The target is a bacterial acylphosphatase-like domain-containing protein.

Target sequence: MHKCLIITFSVLSQDDFLRGFIQKNAAKFGLEGTAQFIEDGLVKIHACGAKDEVDNFLDLLHKSAAEKGLEDIEIEPFMKDRDFRGIFRVIGEE

Starting nanobody, numbered sequentially along the chain: QVQLVESGGGLVQAGGSLRLSCAASGSTFRILVMGWYRQAPGKQRELVAAIYLGKRLKYADSVKGRFTLSRDNAKNTVYLQMNSLKPEDTAVYYCNVYSDGRYWGQGTQVTVSS

The predicted pose of the binder on its target:
């Protein structure tokens, strides 16, 4: 089963470790999509993959929330309308 | 598409208080960030305070403990309560909103005299 989620959360500050954490684990779970870092305070992730792996990634974010300073994690399903080409990328606001 | 209406600026003595208000209208997208930036003459625009996802607050170090940002979600309005004002707080204050993109108000002048 294939699943696509928009995952949004706030952070106190963004750094290379947070960016690396997201990219490494999304790739480890075989996800494709993007993580957008908006200012120093907001992250918006489009993640598509196998249902269980998307759910595993979301569970990891929740479990890591206190340590990584993630707050207000929200999810929304979306219809995949573009080809991520099997790649998960970290990008800026645009 | 998003319209921002700022109010509450003006002239105030050092140690005084002002409350800025910014109402957002016309957005069909969820508003993800609302806040205030400021720009003094000859300086770069800097973040003063922002609220993310209607909940997490972030302040510039120079205003912590003196400024309080709050949001009325029903009105899509943010308020900046500025207490213990100093001459160095003198600047044009710009409302800022992020939704489907970034939007700026026209700015409101705050002048703090000695």
């Amino acid at each position: 089963m294939h699943k696509c989620l928009i995952i949004t959360f706030s952070v106190l500050s963004q750094d290379d470790f947070l960016r690396g954490f997201i990219q490494k684990n999304a790739a480890k779970f075989g996800l494709e999509g993007t993580a957008q870092f908006i200012e120093d305070g907001l992250v918006k992730i489009h993640a598509c993959g196998a249902k269980d792996e998307v759910d595993n990634f979301l569970d990891l974010l929740h479990k890591s929330a206190a340590e990584k300073g993630l707050e207000d994690i929200e999810i929304e399903p979306f219809m995949k309308d573009r080809d991520f080409r099997g790649i998960f990328r970290v990008i800026g606001e645009e | 598409q998003v319209q921002l209406v700022e109010s509450g600026g003006g002239l105030v003595q050092a140690g005084g208080s002002l409350r800025l208000s910014c109402a957002a209208s016309g957005s069909t997208f969820r508003i993800l960030v609302m806040g205030w930036y400021r720009q003094a003459p000859g300086k770069q625009r800097e973040l003063v305070a922002a609220i993310y996802l209607g909940k997490r607050l972030k302040y510039a170090d120079s205003v912590k403990g003196r400024f309080t940002l709050s949001r009325d979600n029903a009105k899509n309005t943010v308020y900046l309560q500025m207490n213990s004002l100093k001459p160095e707080d003198t600047a044009v204050y710009y409302c800022n909103v992020y939704s489907d993109g970034r939007y700026w108000g026209q700015g409101t002048q705050v002048t703090v005299s000695s």

None of these binders has been made or assayed, so every structure and every effect on binding is a prediction.

The first candidate carries Y52I in the nanobody's CDR2 and is predicted to bind better than the starting sequence. With tyrosine here, the nanobody has no reliably modelled position on the target. With isoleucine it settles into place, and I52 rests against target S10, D40, G41 and L42. Glycine has no side chain, so a neighbor can approach the backbone closely at G41, and a compact aliphatic group plausibly fits there more easily than an aromatic ring. This candidate becomes the parent sequence, the best so far and the one on which further substitutions are made.

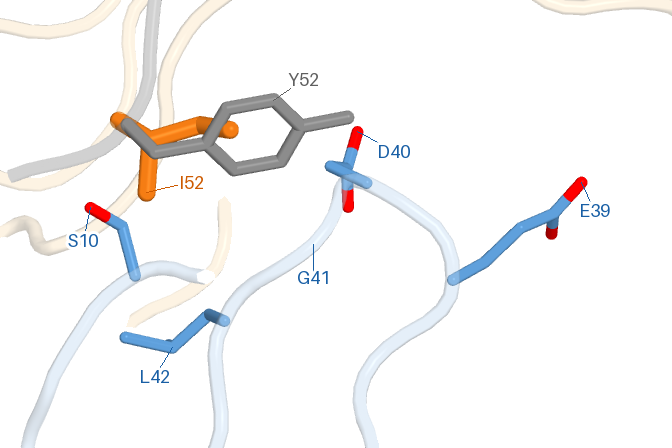
Y52I beside target S10, E39, D40, G41 and L42, with the old side chain in gray, the new one in orange and target residues in blue. Throughout, dashed lines are the polar contacts of just the one model drawn; the text follows the consensus of the predictions, so the two can differ.

With L53A, at the adjacent CDR2 position, the nanobody is predicted to bind more weakly. Leucine lies against target F9 and L42, whereas alanine keeps no consistent contact. The rest of the interface shifts as well: binder L32 and S99 pick up target K44, but binder Y37, A50 and I52 lose target E39, D40 and S10, respectively. A methyl group is probably too short to cover the hydrophobic patch, and L53 is retained.

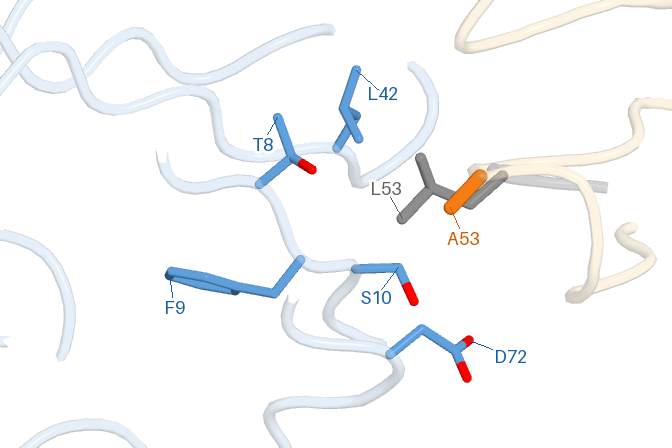
L53A with target T8, F9, S10, L42 and D72.

The substitution Y98W, in CDR3, gives a candidate predicted to bind more tightly. Both aromatic residues touch the same target side chains, I38, L42 and E93, so a change of partners cannot explain the gain. The larger indole ring may simply bury more of the nonpolar surface of I38 and L42. W98 joins I52 in the parent sequence.

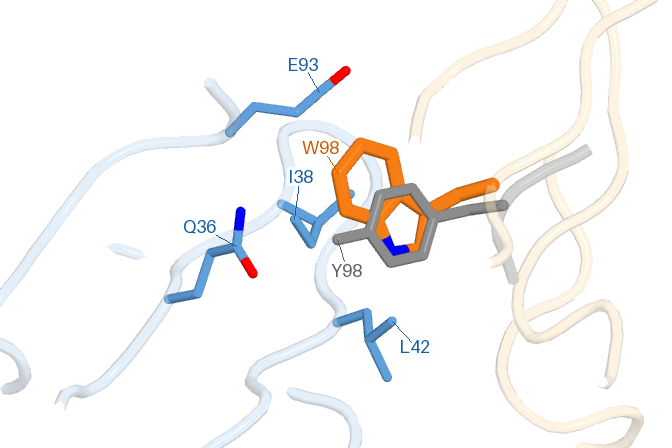
Y98W with target Q36, I38, L42 and E93.

Returning to CDR2, I52V leaves predicted binding about the same. Valine, one carbon smaller, still meets target S10, D40 and L42 but no longer reaches G41. That contact appears dispensable when a small, branched hydrophobic residue covers the rest of the site. With nothing gained, the parent sequence keeps isoleucine.

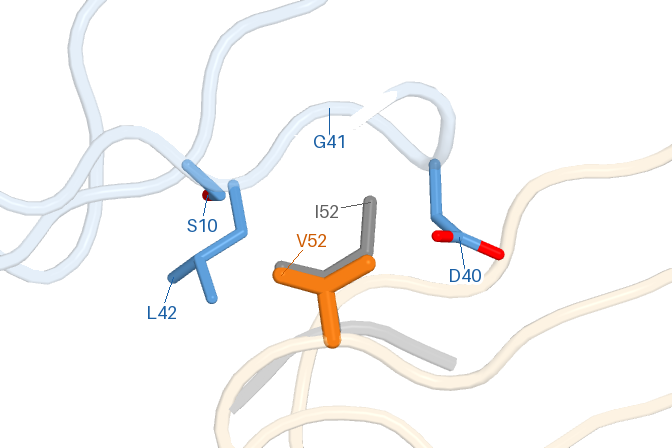
I52V with target S10, D40, G41 and L42.

A candidate with K55N, also in CDR2, is predicted to bind far worse. The lysine lies against target D72, and with asparagine the model cannot place the nanobody with any certainty. One lost contact hardly accounts for so large an effect. A reasonable inference is that a long, positively charged side chain matters near the acidic D72 and E74, and asparagine offers neither length nor charge. K55 stays.

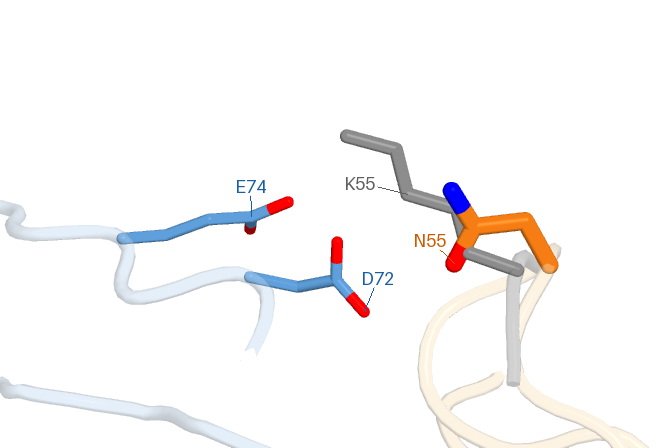
K55N, overlaid on the parent's pose, with target D72 and E74.

Next, R30E and L32T in CDR1 are combined with R102I in CDR3, and the result is predicted to bind much more weakly. In the parent sequence, R30 forms a salt bridge with target E74, L32 touches target L42, and R102 pairs with target D40 and E93. The candidate has no dependable binding orientation. It puts a negative charge near a glutamate, makes a hydrophobic contact more polar and removes a positive charge from an acidic site. Any of these could be costly, but their effects cannot be separated, and all are discarded.

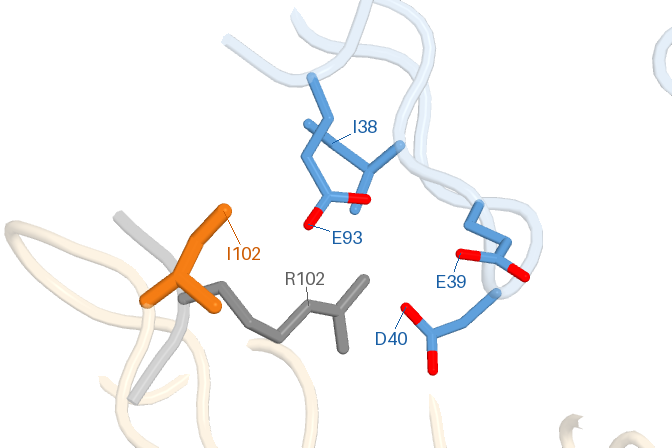
R102I, overlaid on the parent's pose, with target I38, E39, D40 and E93.

R56W, in CDR2, is predicted to bind worse than the parent sequence. Arginine does several jobs here: it hydrogen-bonds to target S10 and the backbone of V11, forms a salt bridge with E71, and lies along S10, L12 and E71. Tryptophan leans against S10, E71 and D72 but reproduces none of the polar bonds. Binder K58 takes over the bond to the V11 backbone, while binder I52 loses touch with S10. Bulk seems a poor replacement for a charged hydrogen-bond donor at this site, so R56 remains.

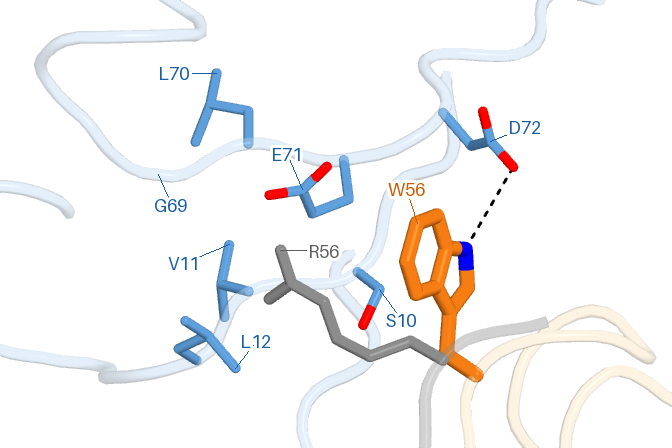
R56W with target S10, V11, L12, G69, L70, E71 and D72.

The CDR1 substitution L32I is predicted to bind far more weakly. Leucine contacts target L42, but its isomer leaves the complex without a well-defined arrangement. Size and hydrophobicity are essentially unchanged, and the contacts do not explain the loss. Isoleucine branches at the beta carbon, next to the backbone, which might disturb the loop or its fit against the target. The substitution is dropped.

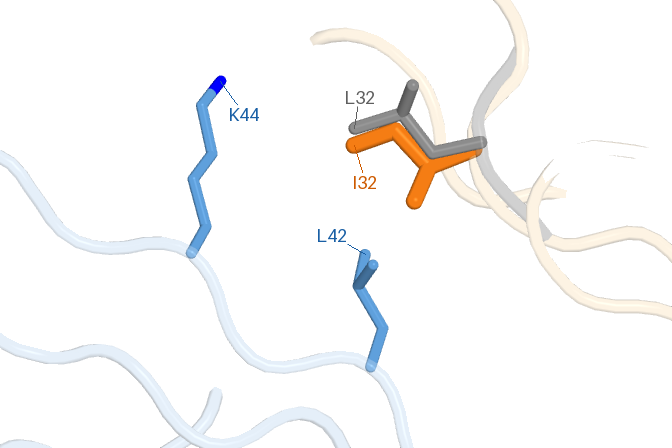
L32I, overlaid on the parent's pose, with target L42 and K44.

When R102K is made alone in CDR3, the candidate is predicted to bind much worse. The arginine forms salt bridges with target D40 and E93, and the lysine variant cannot be positioned reliably. Both residues are positive, so charge alone is apparently insufficient. Arginine's broad guanidinium group can donate hydrogen bonds in several directions, which may let it span two carboxylates in a way that lysine's single amino group cannot. R102 is kept.

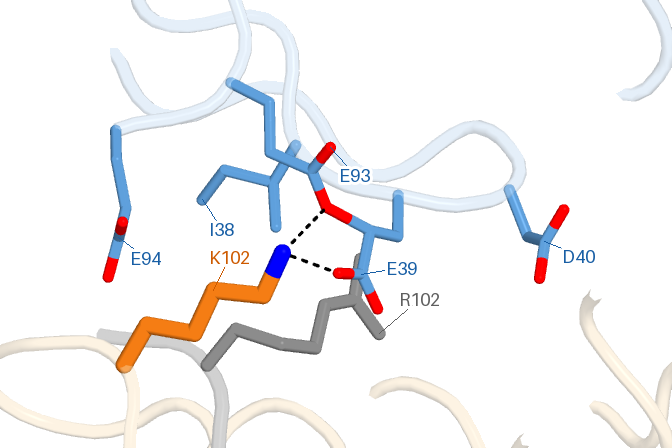
R102K with target I38, E39, D40, E93 and E94.

The opposite exchange in CDR2, K58R, yields a nanobody predicted to bind better. Lysine touches target D40 and hydrogen-bonds to its backbone. Arginine instead bonds to the backbone of target V11, rests against L12 and forms a salt bridge with E71. Nearby, binder K55 gains a salt bridge with target E74 and binder R56 gains one with D72, although I52 gives up D40 and R56 gives up L12. The benefit probably comes from this wider pairing of basic CDR2 residues with the target's acidic stretch. R58 enters the parent sequence.

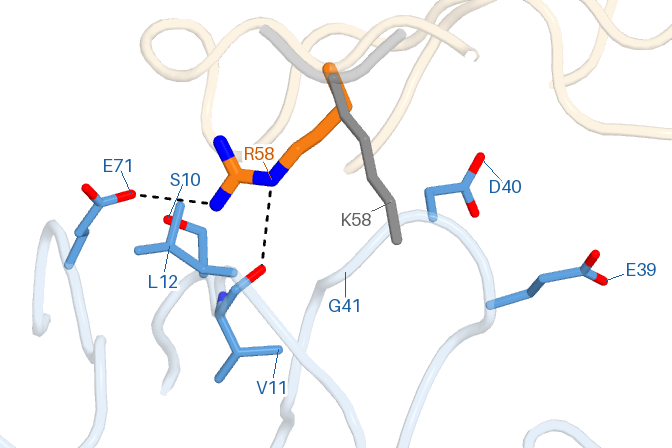
K58R with target S10, V11, L12, E39, D40, G41 and E71.

Predicted binding hardly changes with L53M. Methionine preserves the leucine's contacts with target T8, F9 and L42 and extends to E74. Taken with the alanine result, this suggests that the position needs enough hydrophobic bulk to cover the patch, while extra reach adds little by itself. The parent sequence continues with leucine.

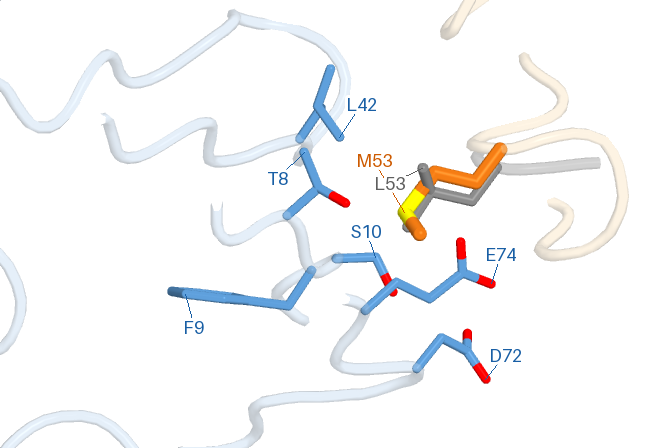
L53M with target T8, F9, S10, L42, D72 and E74.

R102K, now made on the parent sequence containing R58, is again predicted to bind far more weakly. As before, the arginine pairs with target D40 and E93, and the lysine variant finds no trustworthy placement. The new salt bridges in CDR2 do not appear to compensate, and arginine stays.

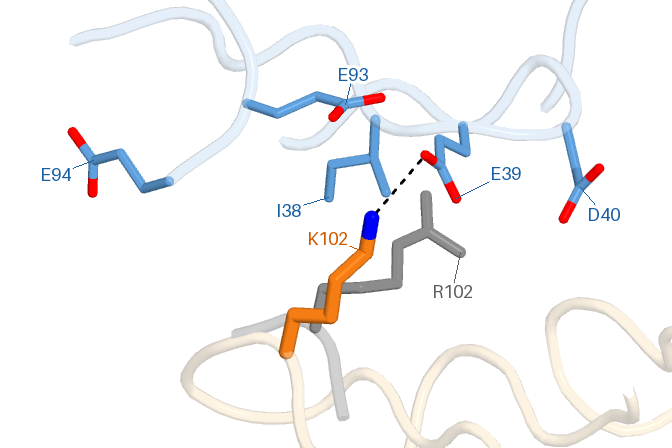
R102K in the R58 background, with target I38, E39, D40, E93 and E94.

In CDR1, V33I is predicted to bind about as well as the parent sequence. Isoleucine keeps the valine's contacts with target D40 and L42 and adds I38, while binder I52 regains D40. There seems to be room for another carbon, but a longer list of contacts need not mean a better interface. V33 is retained.

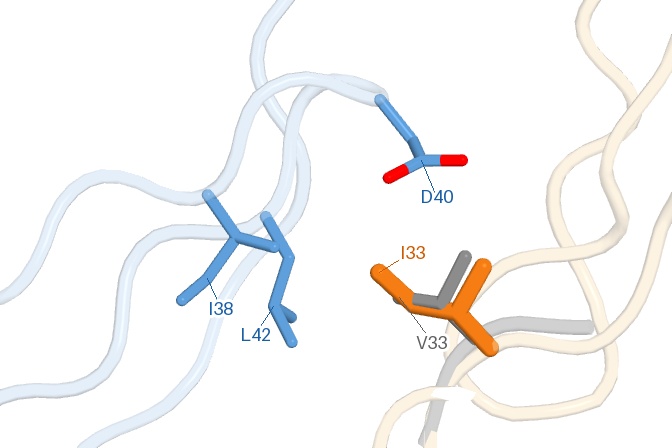
V33I with target I38, D40 and L42.

Combining R30Y in CDR1 with I52M and L53I in CDR2 produces a candidate predicted to bind far worse. In the parent sequence, R30 pairs with target E74, I52 sits against S10, G41 and L42, and L53 covers T8, F9 and L42. After the substitutions, no convincing complex emerges. Tyrosine cannot form the salt bridge, and the other two changes reshape neighboring hydrophobic contacts. None has been tried alone, so the cause is unresolved, and none is carried forward.

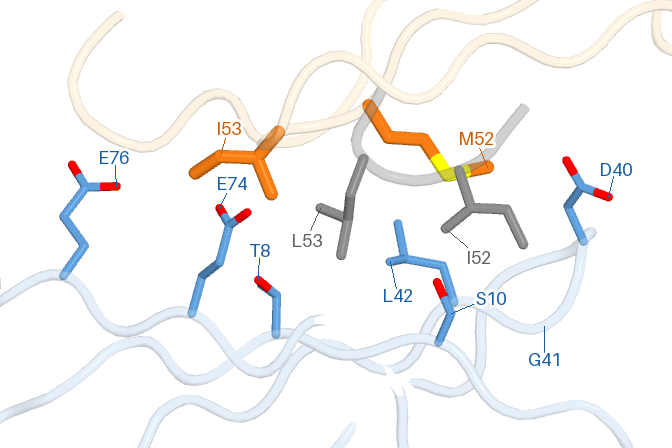
L53I and I52M with target T8, S10, D40, G41, L42, E74 and E76.

A candidate bearing L32W in CDR1, L53M in CDR2 and S99T in CDR3 is predicted to bind more tightly. W32 keeps the leucine's contacts with target L42 and K44 and adds T8. M53 still covers T8, F9 and L42 and also reaches D72 and E74. S99 only grazes target K44, and T99 has no persistent partner. Elsewhere, binder K55 moves its salt bridge from E74 to D72, binder I52 and R56 gain packing against D40 and D72, respectively, and binder W98 loses Q36.

Because L53M alone made little difference and T99 has no lasting contact, broader coverage by W32 is an attractive explanation, but the gain can be assigned only to the combination. Tryptophan is at least accommodated, and like leucine it is unbranched at the beta carbon. All three substitutions pass into the parent sequence.

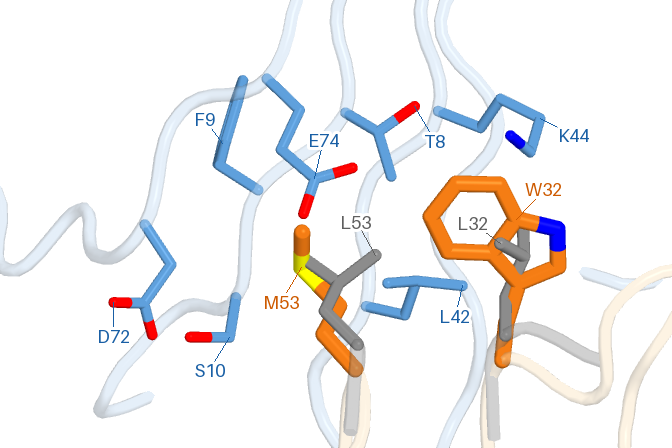
L53M and L32W with target T8, F9, S10, L42, K44, D72 and E74.

On this parent sequence, R102K is once more predicted to bind much worse. This time the model does place the lysine, which pairs with target E39 in place of D40 and E93. Binder M53, R56 and R58 gain contacts with target S10, L12 and D40, respectively, but K55 and R56 lose contacts with D72, including the R56 salt bridge. The result supports the idea that arginine's geometry helps align the whole interface, and the substitution is rejected.

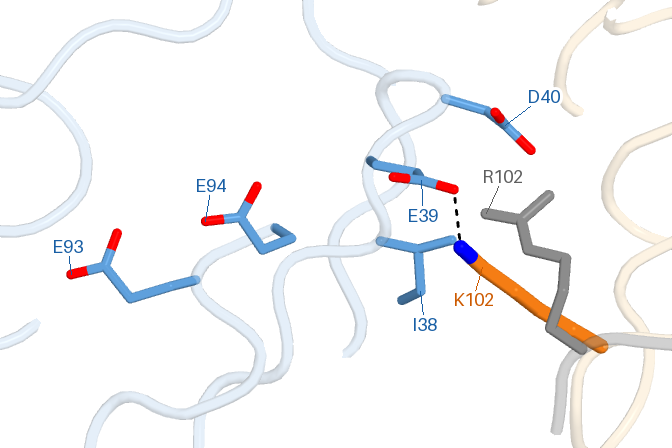
R102K in the W32, M53 and T99 background, with target I38, E39, D40, E93 and E94.

The best design overall therefore carries L32W, Y52I, L53M, K58R, Y98W and S99T. It has a confidently modelled interface and is predicted to bind far better than the starting nanobody.

Final sequence: QVQLVESGGGLVQAGGSLRLSCAASGSTFRIWVMGWYRQAPGKQRELVAAIIMGKRLRYADSVKGRFTLSRDNAKNTVYLQMNSLKPEDTAVYYCNVWTDGRYWGQGTQVTVSS

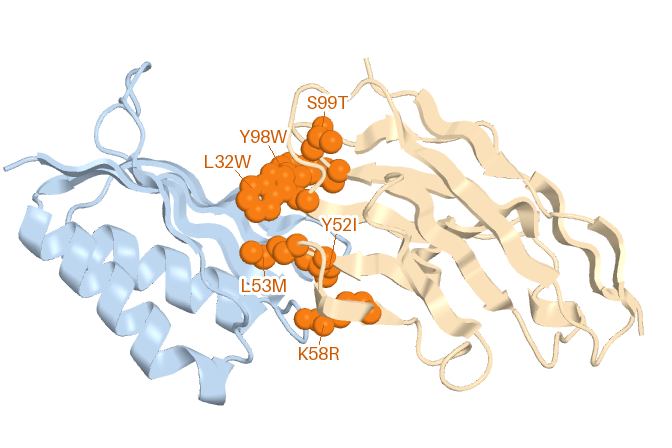
The whole final complex, with the target in pale blue, the binder in pale orange and the side chains that differ from the start as orange spheres.

For this target, the predictions favor a hydrophobic center flanked by positive charge. The center is target L42 with its strand neighbors T8, F9 and I38. It is best covered by tryptophan at binder position 98, leucine or methionine at 53, and isoleucine or valine at 33 and 52. Position 32 takes leucine or, in the best combination, tryptophan. Binder A50 and framework Y37 adjoin target D40, with Y37 donating a hydrogen bond, although neither was varied.

Around that center, the models favor long basic side chains: binder R102 for target D40 and E93, K55 for D72, R56 for E71 and D72, and R58 for E71 and the V11 backbone. Binder R30 pairs with target E74, but was changed only alongside other residues. The predictions argue against tyrosine at 52, alanine at 53, isoleucine at 32 and loss of the charge at 55 or 56. Most consistently, they argue against replacing R102, even with lysine.